# Side-chain replacements in a nanobody against gamma-glutamylcyclotransferase

The starting design is a 125-residue nanobody (VHH), modelled with its CDR1 and CDR3 loops against a largely helix-and-loop surface of gamma-glutamylcyclotransferase from Comamonadaceae. All structures and outcomes here are predicted, and none comes from a measurement.

Target sequence: MPHADATLRHVFVYGTLRRGGRNDIARYRPAPVFVGMAVVSGTLLDLETYPGVVLGGCGRVHGEVYRITPSVEAELDVLEEVAPDGSGEYLRKQVQVHVAGADLACLVYELHPSRAAGREVIASGDWLAKR

Starting nanobody: QVQLVESGGGLVQAGGSLRLSCAASGFTFSVYHMAWFRRAPGKEREFVAAISSDGGTTYYADSVKGRFTISRDHAKNTVSLQMNSLRPEDTAVYYCAAKGAKSDEMLDEPRYYYWGQGTRVTVSA

A model of the two together, with the target as the first chain:
């Protein structure tokens, strides 16, 4: 048990991986550990069946932070179609996220800028509040 | 370590049937779309069939519709391909593959990340 904790990483999820979403992160094994709700700076974009975030700026994007194993992290890279050459739909980014009373370095899957053009902004910044 | 291991290939007469199986391990099977691809001698690998992560949606290449059935078993972490009314042109190495289920583009070979080593099917006239 202590050994597994030394290799755990944190991820901030804002779309279909969120609780109740189509790809709900709780389905992965070993089971991710919920840390808390959080907000990051960014613009949440509507890609119809799933969202993307462009980090930074004045917008606020709502999400959830989970502690995950390296094996789940690798599976999330596959889900998000991250490519080593940066050509994938999403990019791996690390941001500091204030959650559960602490600042944690979290993995975030940012939408590749080439996919952002012409997409509607989700003004609430909250995929689960989208209707 | 992720593994996809195909089995069930072999030699069969035209008009016969085979059932292929793909055993999956080392990853969270239930969150992946699964597919079968095949490579005939001298040809490029082509899509055969796909099944969504929840099992609710299936796709088939036109050349196999009505003859092949893809299914999955989440309890056994297996994907199967029932192949009926086999023809000599079905002769190929059949590959099991997995892709993440965020996108529903299940026919696009480059989107499949995990691959098995294949099982050979030979259909004699």
């Amino acid at each position: 048990m202590p050994h597994a904790d030394a290799t755990l990483r944190h991820v901030f999820v804002y779309g279909t991986l969120r609780r109740g979403g189509r790809n709900d992160i709780a389905r992965y094994r070993p089971a991710p550990v919920f840390v808390g709700m959080a907000v990051v700076s960014g613009t949440l974009l509507d890609l119809e069946t799933y969202p993307g975030v462009v980090l930074g700026g004045c917008g606020r994007v709502h999400g959830e932070v989970y502690r995950i194993t390296p094996s789940v992290e690798a599976e999330l890279d596959v889900l998000e179609e991250v490519a080593p050459d940066g050509s994938g739909e999403y990019l791996r980014k690390q941001v500091q996220v204030h959650v559960a009373g602490a600042d944690l370095a979290c993995l975030v899957y940012e939408l590749h800028p080439s996919r952002a053009a012409g997409r509607e902004v989700i003004a609430s910044g909250d995929w689960l509040a989208k209707r | 370590q992720v593994q996809l291991v195909e089995s069930g290939g072999g030699l069969v007469q035209a008009g016969g049937s085979l059932r292929l199986s793909c055993a999956a391990s080392g990853f969270t099977f239930s969150v992946y779309h699964m597919a079968w691809f095949r490579r005939a001698p001298g040809k490029e690998r082509e899509f055969v069939a796909a099944i969504s992560s929840d099992g609710g949606t299936t796709y088939y290449a036109d050349s196999v519709k009505g003859r092949f059935t893809i299914s999955r078993d989440h309890a056994k972490n297996t994907v199967s391909l029932q192949m009926n009314s086999l023809r000599p042109e079905d002769t190929a190495v059949y590959y099991c593959a997995a892709k993440g289920a965020k996108s529903d583009e299940m026919l696009d070979e480059p989107r499949y990340y995990y691959w098995g080593q294949g099982t050979r099917v030979t259909v004699s006239a």

Numbering runs sequentially along each chain, without an antibody scheme. In CDR1, binder Thr28 and Val31 rest against target Tyr28, while binder Thr28 and Tyr32 hydrogen-bond to target Glu75. In CDR3, binder Lys102, Asp104 and Arg111 form salt bridges with target Glu80, Arg22 and Glu81, respectively, and binder Tyr113 and Tyr114 cover target Val78.

Every replacement is in the binder. Each design is built on, and compared with, the best sequence so far, called the parent sequence.

## Design 1: Ser103Thr

Ser103 in CDR3 only grazes target Glu81, and threonine adds a methyl group to it. With the parent sequence as the baseline, predicted affinity stays about level.

Thr103 leans on target Tyr50 and hydrogen-bonds to target Glu81, but binder Tyr32 loses its packing against target Glu75. These changes may cancel out, and the replacement is not kept.

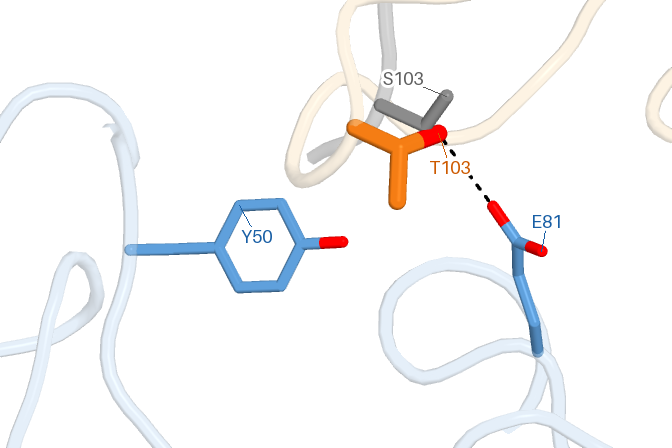
Ser103Thr beside target Tyr50 and Glu81, with the old side chain in gray, the new one in orange and target residues in blue. These views use one predicted model apiece and draw its polar contacts as dashes; the text counts only contacts that most of the models share.

## Design 2: Phe27Tyr and Ser103Thr

The same threonine is paired with tyrosine in place of CDR1's Phe27, which brushes target Glu75. With this pair, predicted binding suffers.

Tyr27 remains peripheral. Thr103 contacts target Glu81 and Glu89, which also gain salt bridges from binder Lys99 and Arg111, respectively. Since Ser103Thr alone is neutral, suspicion falls on Phe27Tyr, though the contacts do not explain the loss. The parent sequence stands.

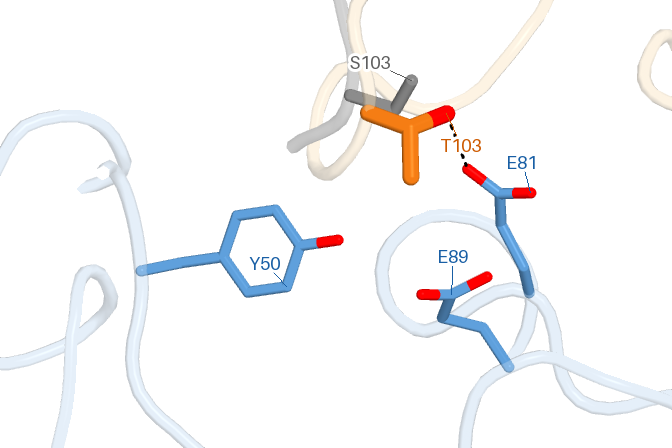
Ser103Thr with target Tyr50, Glu81 and Glu89.

## Design 3: Gly100Arg

Gly100 in CDR3, in faint contact with target Val78 and Leu79, becomes arginine. Our model suggests that this greatly hinders recognition of the target.

The nanobody can no longer be placed reliably. A long, charged side chain probably fits poorly against this hydrophobic stretch of helix, and arginine is dropped.

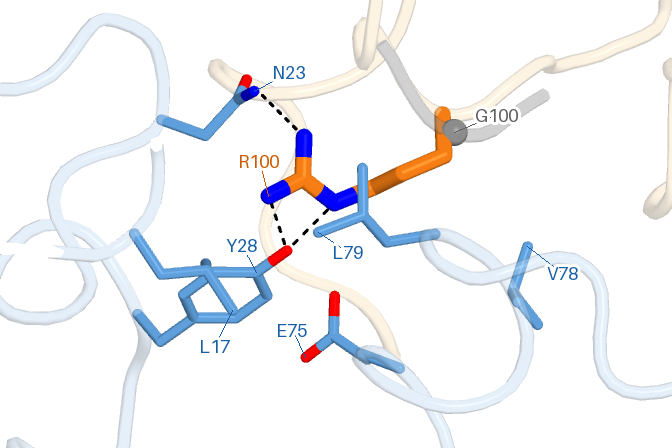
Gly100Arg with target residues including Glu75, Val78 and Leu79.

## Design 4: Ser53Trp and Gly100Pro

Gly100 now becomes proline, while Ser53 in CDR2, which just reaches target Arg27, becomes tryptophan. The predicted binding outlook is positive, and both replacements enter the parent sequence.

Pro100 sits against target Val78 and Leu79, whereas Trp53 only skims target Arg27. Binder Lys102 gains a salt bridge to target Glu89 but loses packing against target Glu80 and Tyr90, and binder Ser30 loses its backbone hydrogen bond to target Arg27. Proline plausibly supplies a compact nonpolar surface and stiffens the loop, but neither replacement is tested alone, so the credit cannot be divided.

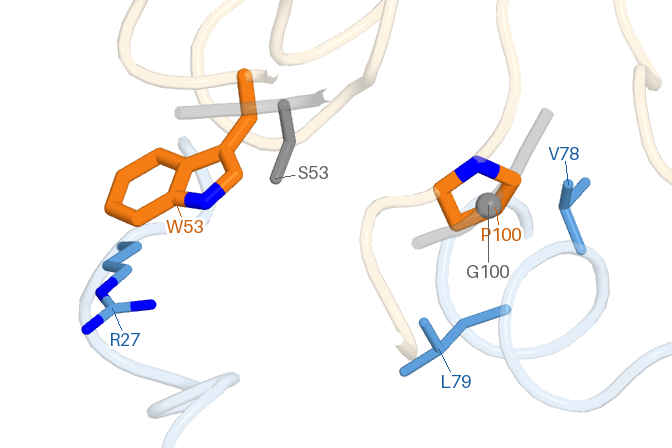
Gly100Pro and Ser53Trp with target Arg27, Val78 and Leu79.

## Design 5: Ser103Thr

In the new parent sequence, Ser103 lightly touches target Arg22, and it is again replaced with threonine. Against this baseline, the replacement raises predicted affinity and is carried forward.

Thr103 rests on target Tyr50, this time with no contact lost elsewhere. The neighbouring Pro100 may position the loop so that this packing pays off. A replacement that is neutral in one background can thus be useful in another.

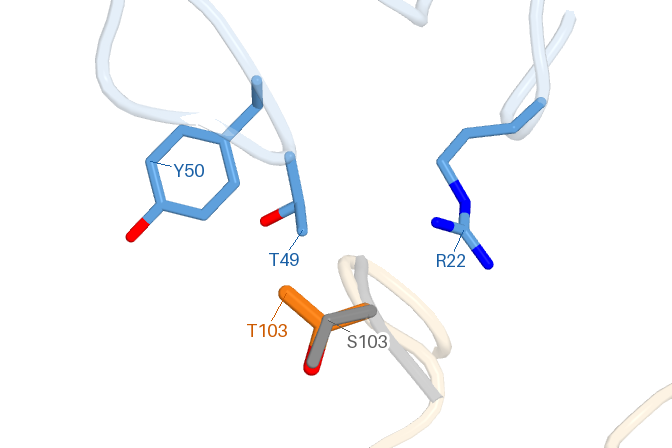
Ser103Thr with target Arg22, Thr49 and Tyr50.

## Design 6: Thr28Tyr

Binder Thr28 lies against target Tyr28 and hydrogen-bonds to target Glu75 and the backbone of target Arg29. When it becomes tyrosine, predicted binding suffers badly.

The new ring contacts all three target residues and keeps the bond to the Arg29 backbone, but its hydrogen bonding to Glu75 is gone. Extra packing elsewhere apparently cannot replace the polar fit of the small threonine, which stays.

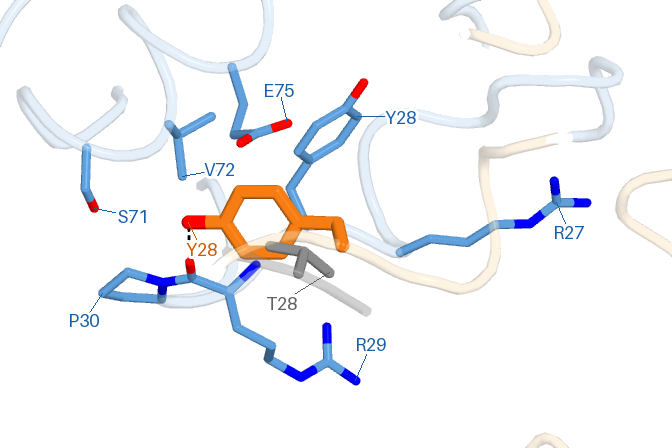
Binder Thr28Tyr with target residues including Tyr28, Arg29 and Glu75.

## Design 7: Val31Gln and Tyr113Gly

Val31, nestled against target Arg27 and Tyr28, becomes glutamine, and Tyr113, which covers target Val78, becomes glycine. Our model suggests that the pair hinders recognition.

Gln31 hydrogen-bonds to target Asn23, Arg27 and the Asp24 backbone, while Gly113 makes no lasting contact. Binder Thr28 and Tyr32 lose their hydrogen bonds to target Arg29 and Glu75, respectively. Either the missing ring or a disturbed CDR1 could be responsible, and neither replacement is kept.

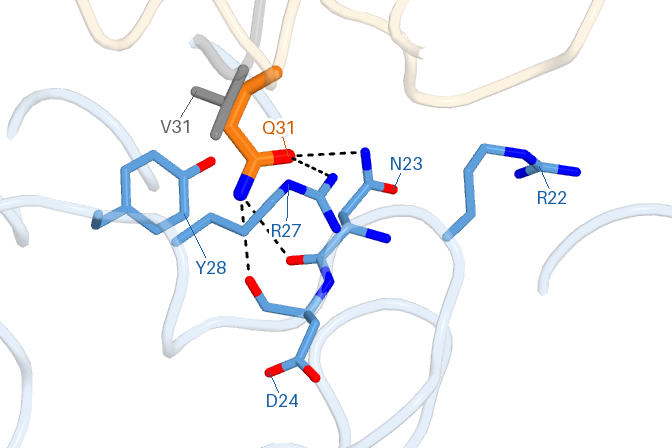
Val31Gln with target Arg22, Asn23, Asp24, Arg27 and Tyr28.

## Design 8: Val31Leu and Arg111Gly

Here Val31 becomes leucine, and Arg111, the salt-bridge partner of target Glu81, becomes glycine. The predicted outlook for binding is negative, so the parent sequence is retained.

Leu31 touches target Arg27 and Tyr28 as valine does, but Gly111 lets go of the target. The lost charge pair is a likely cost, although the larger leucine may contribute.

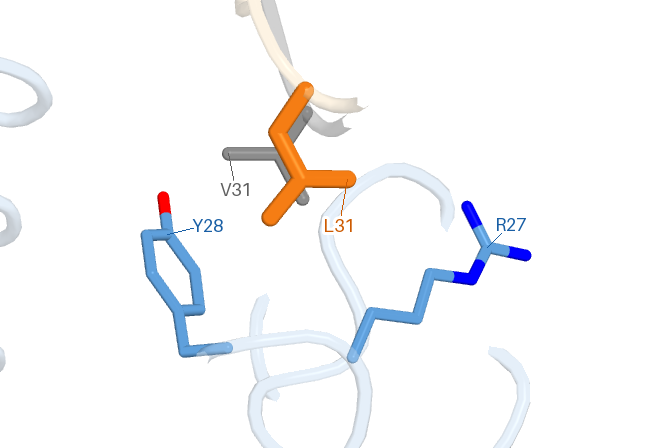
Val31Leu with target Arg27 and Tyr28.

## Design 9: Thr28Arg and Ala101Val

Arginine replaces Thr28, with its hydrogen bonds to target Arg29 and Glu75, and valine replaces Ala101, which scarcely meets target Asn23. Relative to the parent sequence, the pair sharply lowers predicted affinity and is discarded.

No dependable binding arrangement emerges. Bulk at binder position 28 may again be the trouble, as with tyrosine, but a contribution from Val101 cannot be excluded.

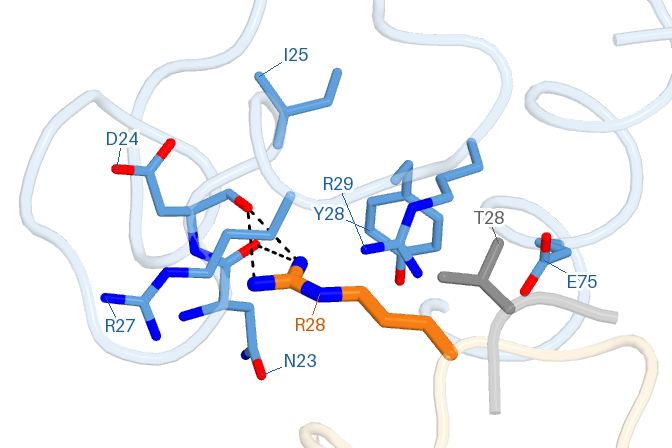
Binder Thr28Arg with target residues including Arg27, Tyr28, Arg29 and Glu75.

## Design 10: Thr103Val and Tyr113Trp

Thr103, against target Tyr50, becomes valine, and Tyr113, against target Val78, becomes tryptophan. With these replacements, modelled binding suffers greatly, and both are set aside.

Each new side chain keeps its predecessor's partner, so the contacts offer no explanation. The loss of threonine's hydroxyl or the bulk of tryptophan might matter.

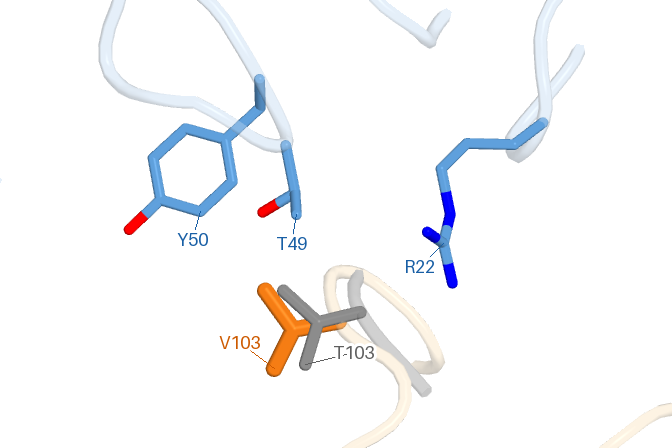
Thr103Val with target Arg22, Thr49 and Tyr50.

## Design 11: Pro110Ser

Pro110 in CDR3 has no persistent contact with the target and is replaced with serine. Our model suggests that this hinders recognition.

Ser110 also stays clear of the target, and binder Ala101 even gains a backbone hydrogen bond to target Asn23. The cost may be indirect, since proline restricts the backbone and could hold the loop in shape. Proline remains.

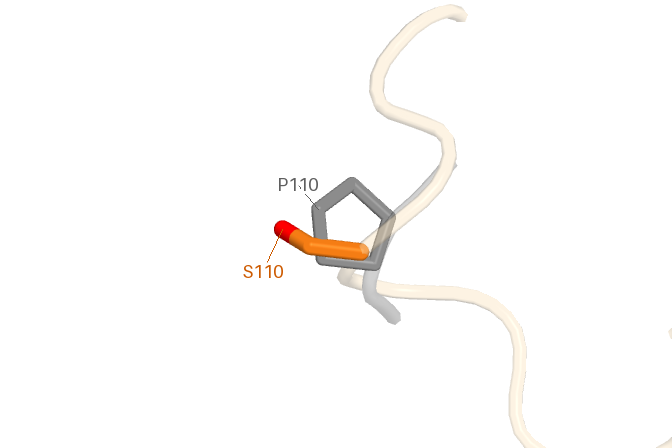
Pro110Ser, with no target residue near enough to be drawn.

## Design 12: Val31Ile

Isoleucine adds one carbon to Val31 where it meets target Arg27 and Tyr28. The computed binding outlook is negative, and valine is retained.

Ile31 keeps both partners, and binder Phe27 gains packing against target Glu75, so no lost contact accounts for the result. Together with the glutamine and leucine designs, it hints that this site suits nothing larger than valine.

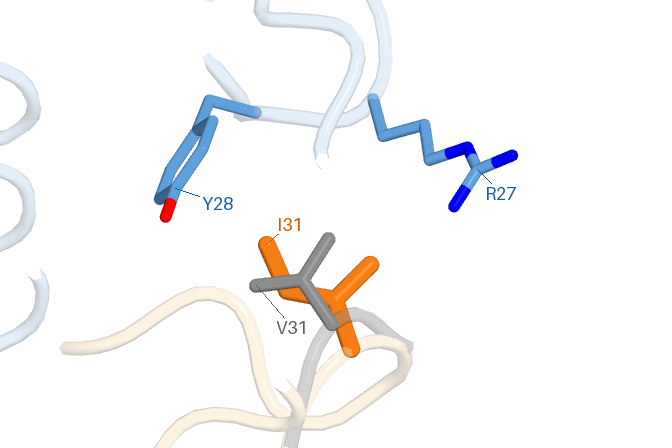
Val31Ile with target Arg27 and Tyr28.

## Design 13: Pro100Tyr

Pro100, seated on target Val78 and Leu79, becomes tyrosine. With the parent sequence as the baseline, this lowers predicted affinity steeply, and proline stays.

As with arginine here, the model finds no convincing placement for the nanobody. Since a charged and an aromatic side chain fare alike, size is the likelier common cause.

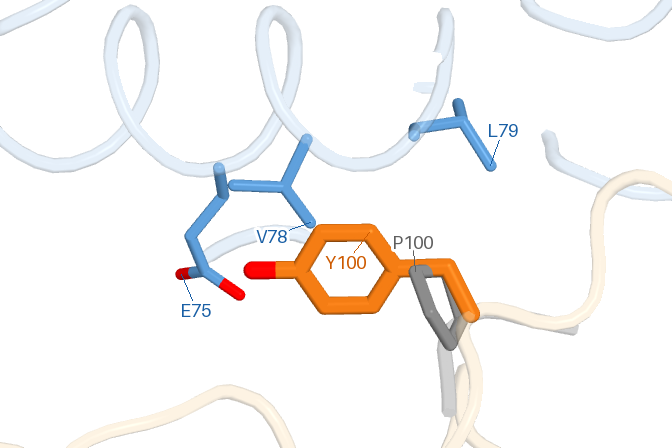
Pro100Tyr with target Glu75, Val78 and Leu79.

## Design 14: Trp53Tyr and Lys102Met

Trp53, which in the parent sequence now lies against target Arg27, becomes tyrosine. Methionine replaces Lys102, which pairs with target Glu80, runs along target Tyr50 and Leu79, and hydrogen-bonds through its backbone to target Asn23. For this combination, predicted binding suffers severely.

Met102 touches target Leu79 and Glu80 but cannot form a salt bridge, and Tyr53 shifts to target Arg22. CDR1 also loses hydrogen bonds to target Arg29 and Glu75. Removing a positive charge beside an acidic patch is a plausible cause, though it is not isolated. Neither replacement is adopted.

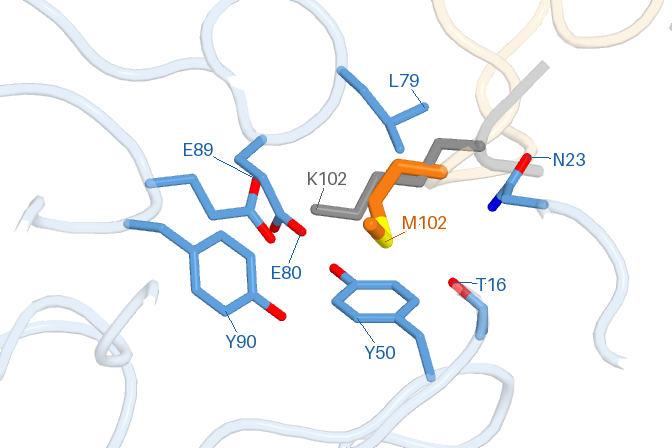
Lys102Met with target residues including Asn23, Tyr50, Leu79 and Glu80.

## Design 15: Tyr32Trp and Arg111Lys

Tyr32, hydrogen-bonded to target Glu75, becomes tryptophan, and Arg111, paired with target Glu81, becomes lysine. Our model suggests that recognition is essentially unaffected.

Trp32 preserves the hydrogen bond and adds contact with target Val78, while Lys111 preserves the salt bridge. Each seems to supply the chemistry of the residue it replaces. With no clear gain, the parent sequence is unchanged.

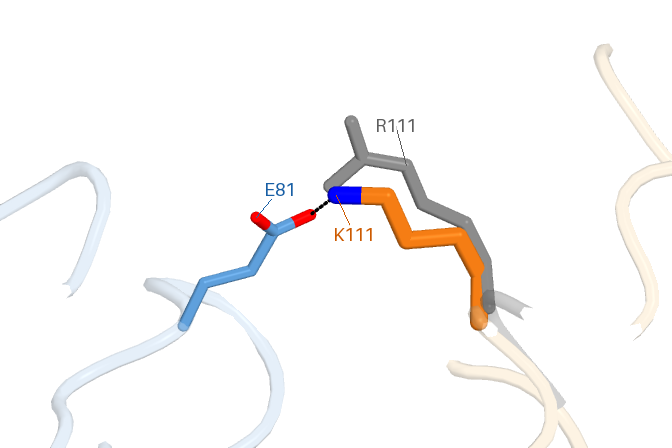
Arg111Lys with target Glu81.

## Design 16: Arg111Phe

Arg111, which both lies against target Glu81 and pairs with its charge, is replaced with phenylalanine. The predicted binding outlook is negative, so arginine stays.

Phe111 finds no stable contact with the target. This single replacement supports the inference from the glycine and lysine designs that positive charge matters here more than bulk.

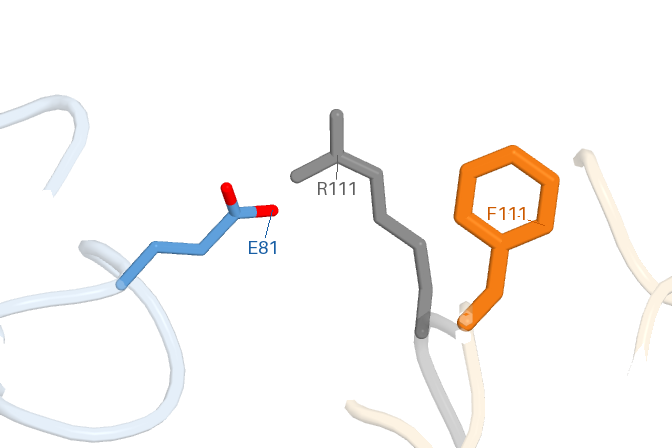
Arg111Phe with target Glu81.

## The final design: Ser53Trp, Gly100Pro and Ser103Thr

Design 5 is the best overall. It is predicted to bind far better than the starting design, and its interface is modelled with confidence.

Final nanobody: QVQLVESGGGLVQAGGSLRLSCAASGFTFSVYHMAWFRRAPGKEREFVAAISWDGGTTYYADSVKGRFTISRDHAKNTVSLQMNSLRPEDTAVYYCAAKPAKTDEMLDEPRYYYWGQGTRVTVSA

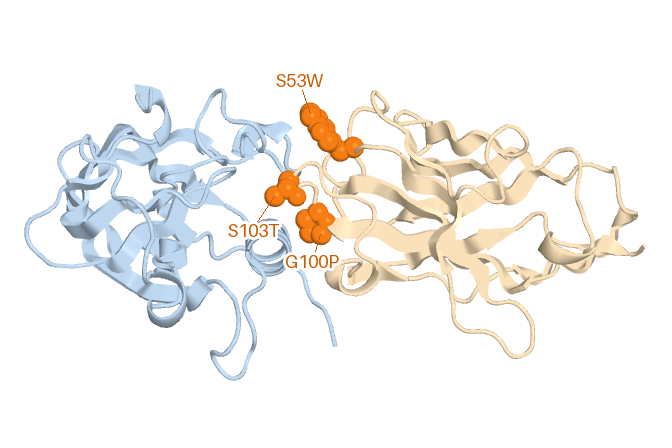
The whole final complex, with the target in pale blue, the binder in pale orange and the side chains that differ from the start as orange spheres.

## What this target wants from a binder

In CDR3, the predictions favor complementary charges: binder Lys102 against target Glu80, and arginine or possibly lysine at binder position 111 against target Glu81. Binder Asp104 also pairs with target Arg22, although it is never varied. Around these charges they favor compact packing, with binder Pro100 on target Val78 and Leu79 and binder Thr103 on target Tyr50. The threonine helps only once binder Pro100 and Trp53 are present. Binder Trp53 and Tyr113 lay aromatic rings on target Arg27 and Val78, though their separate contributions are unresolved.

In CDR1, the predictions favor small, branched side chains: binder Thr28 for hydrogen bonds to target Glu75 and the Arg29 backbone, and binder Val31 against target Arg27 and Tyr28. Binder position 32 appears to accept either tyrosine or tryptophan as a hydrogen-bond donor to target Glu75.

They disfavor bulky residues at binder positions 28 and 100, enlargement at 31, loss of positive charge at 111 and probably 102, and serine in place of Pro110. Added contacts alone are a poor guide, since several designs gain them and are still predicted to bind less well.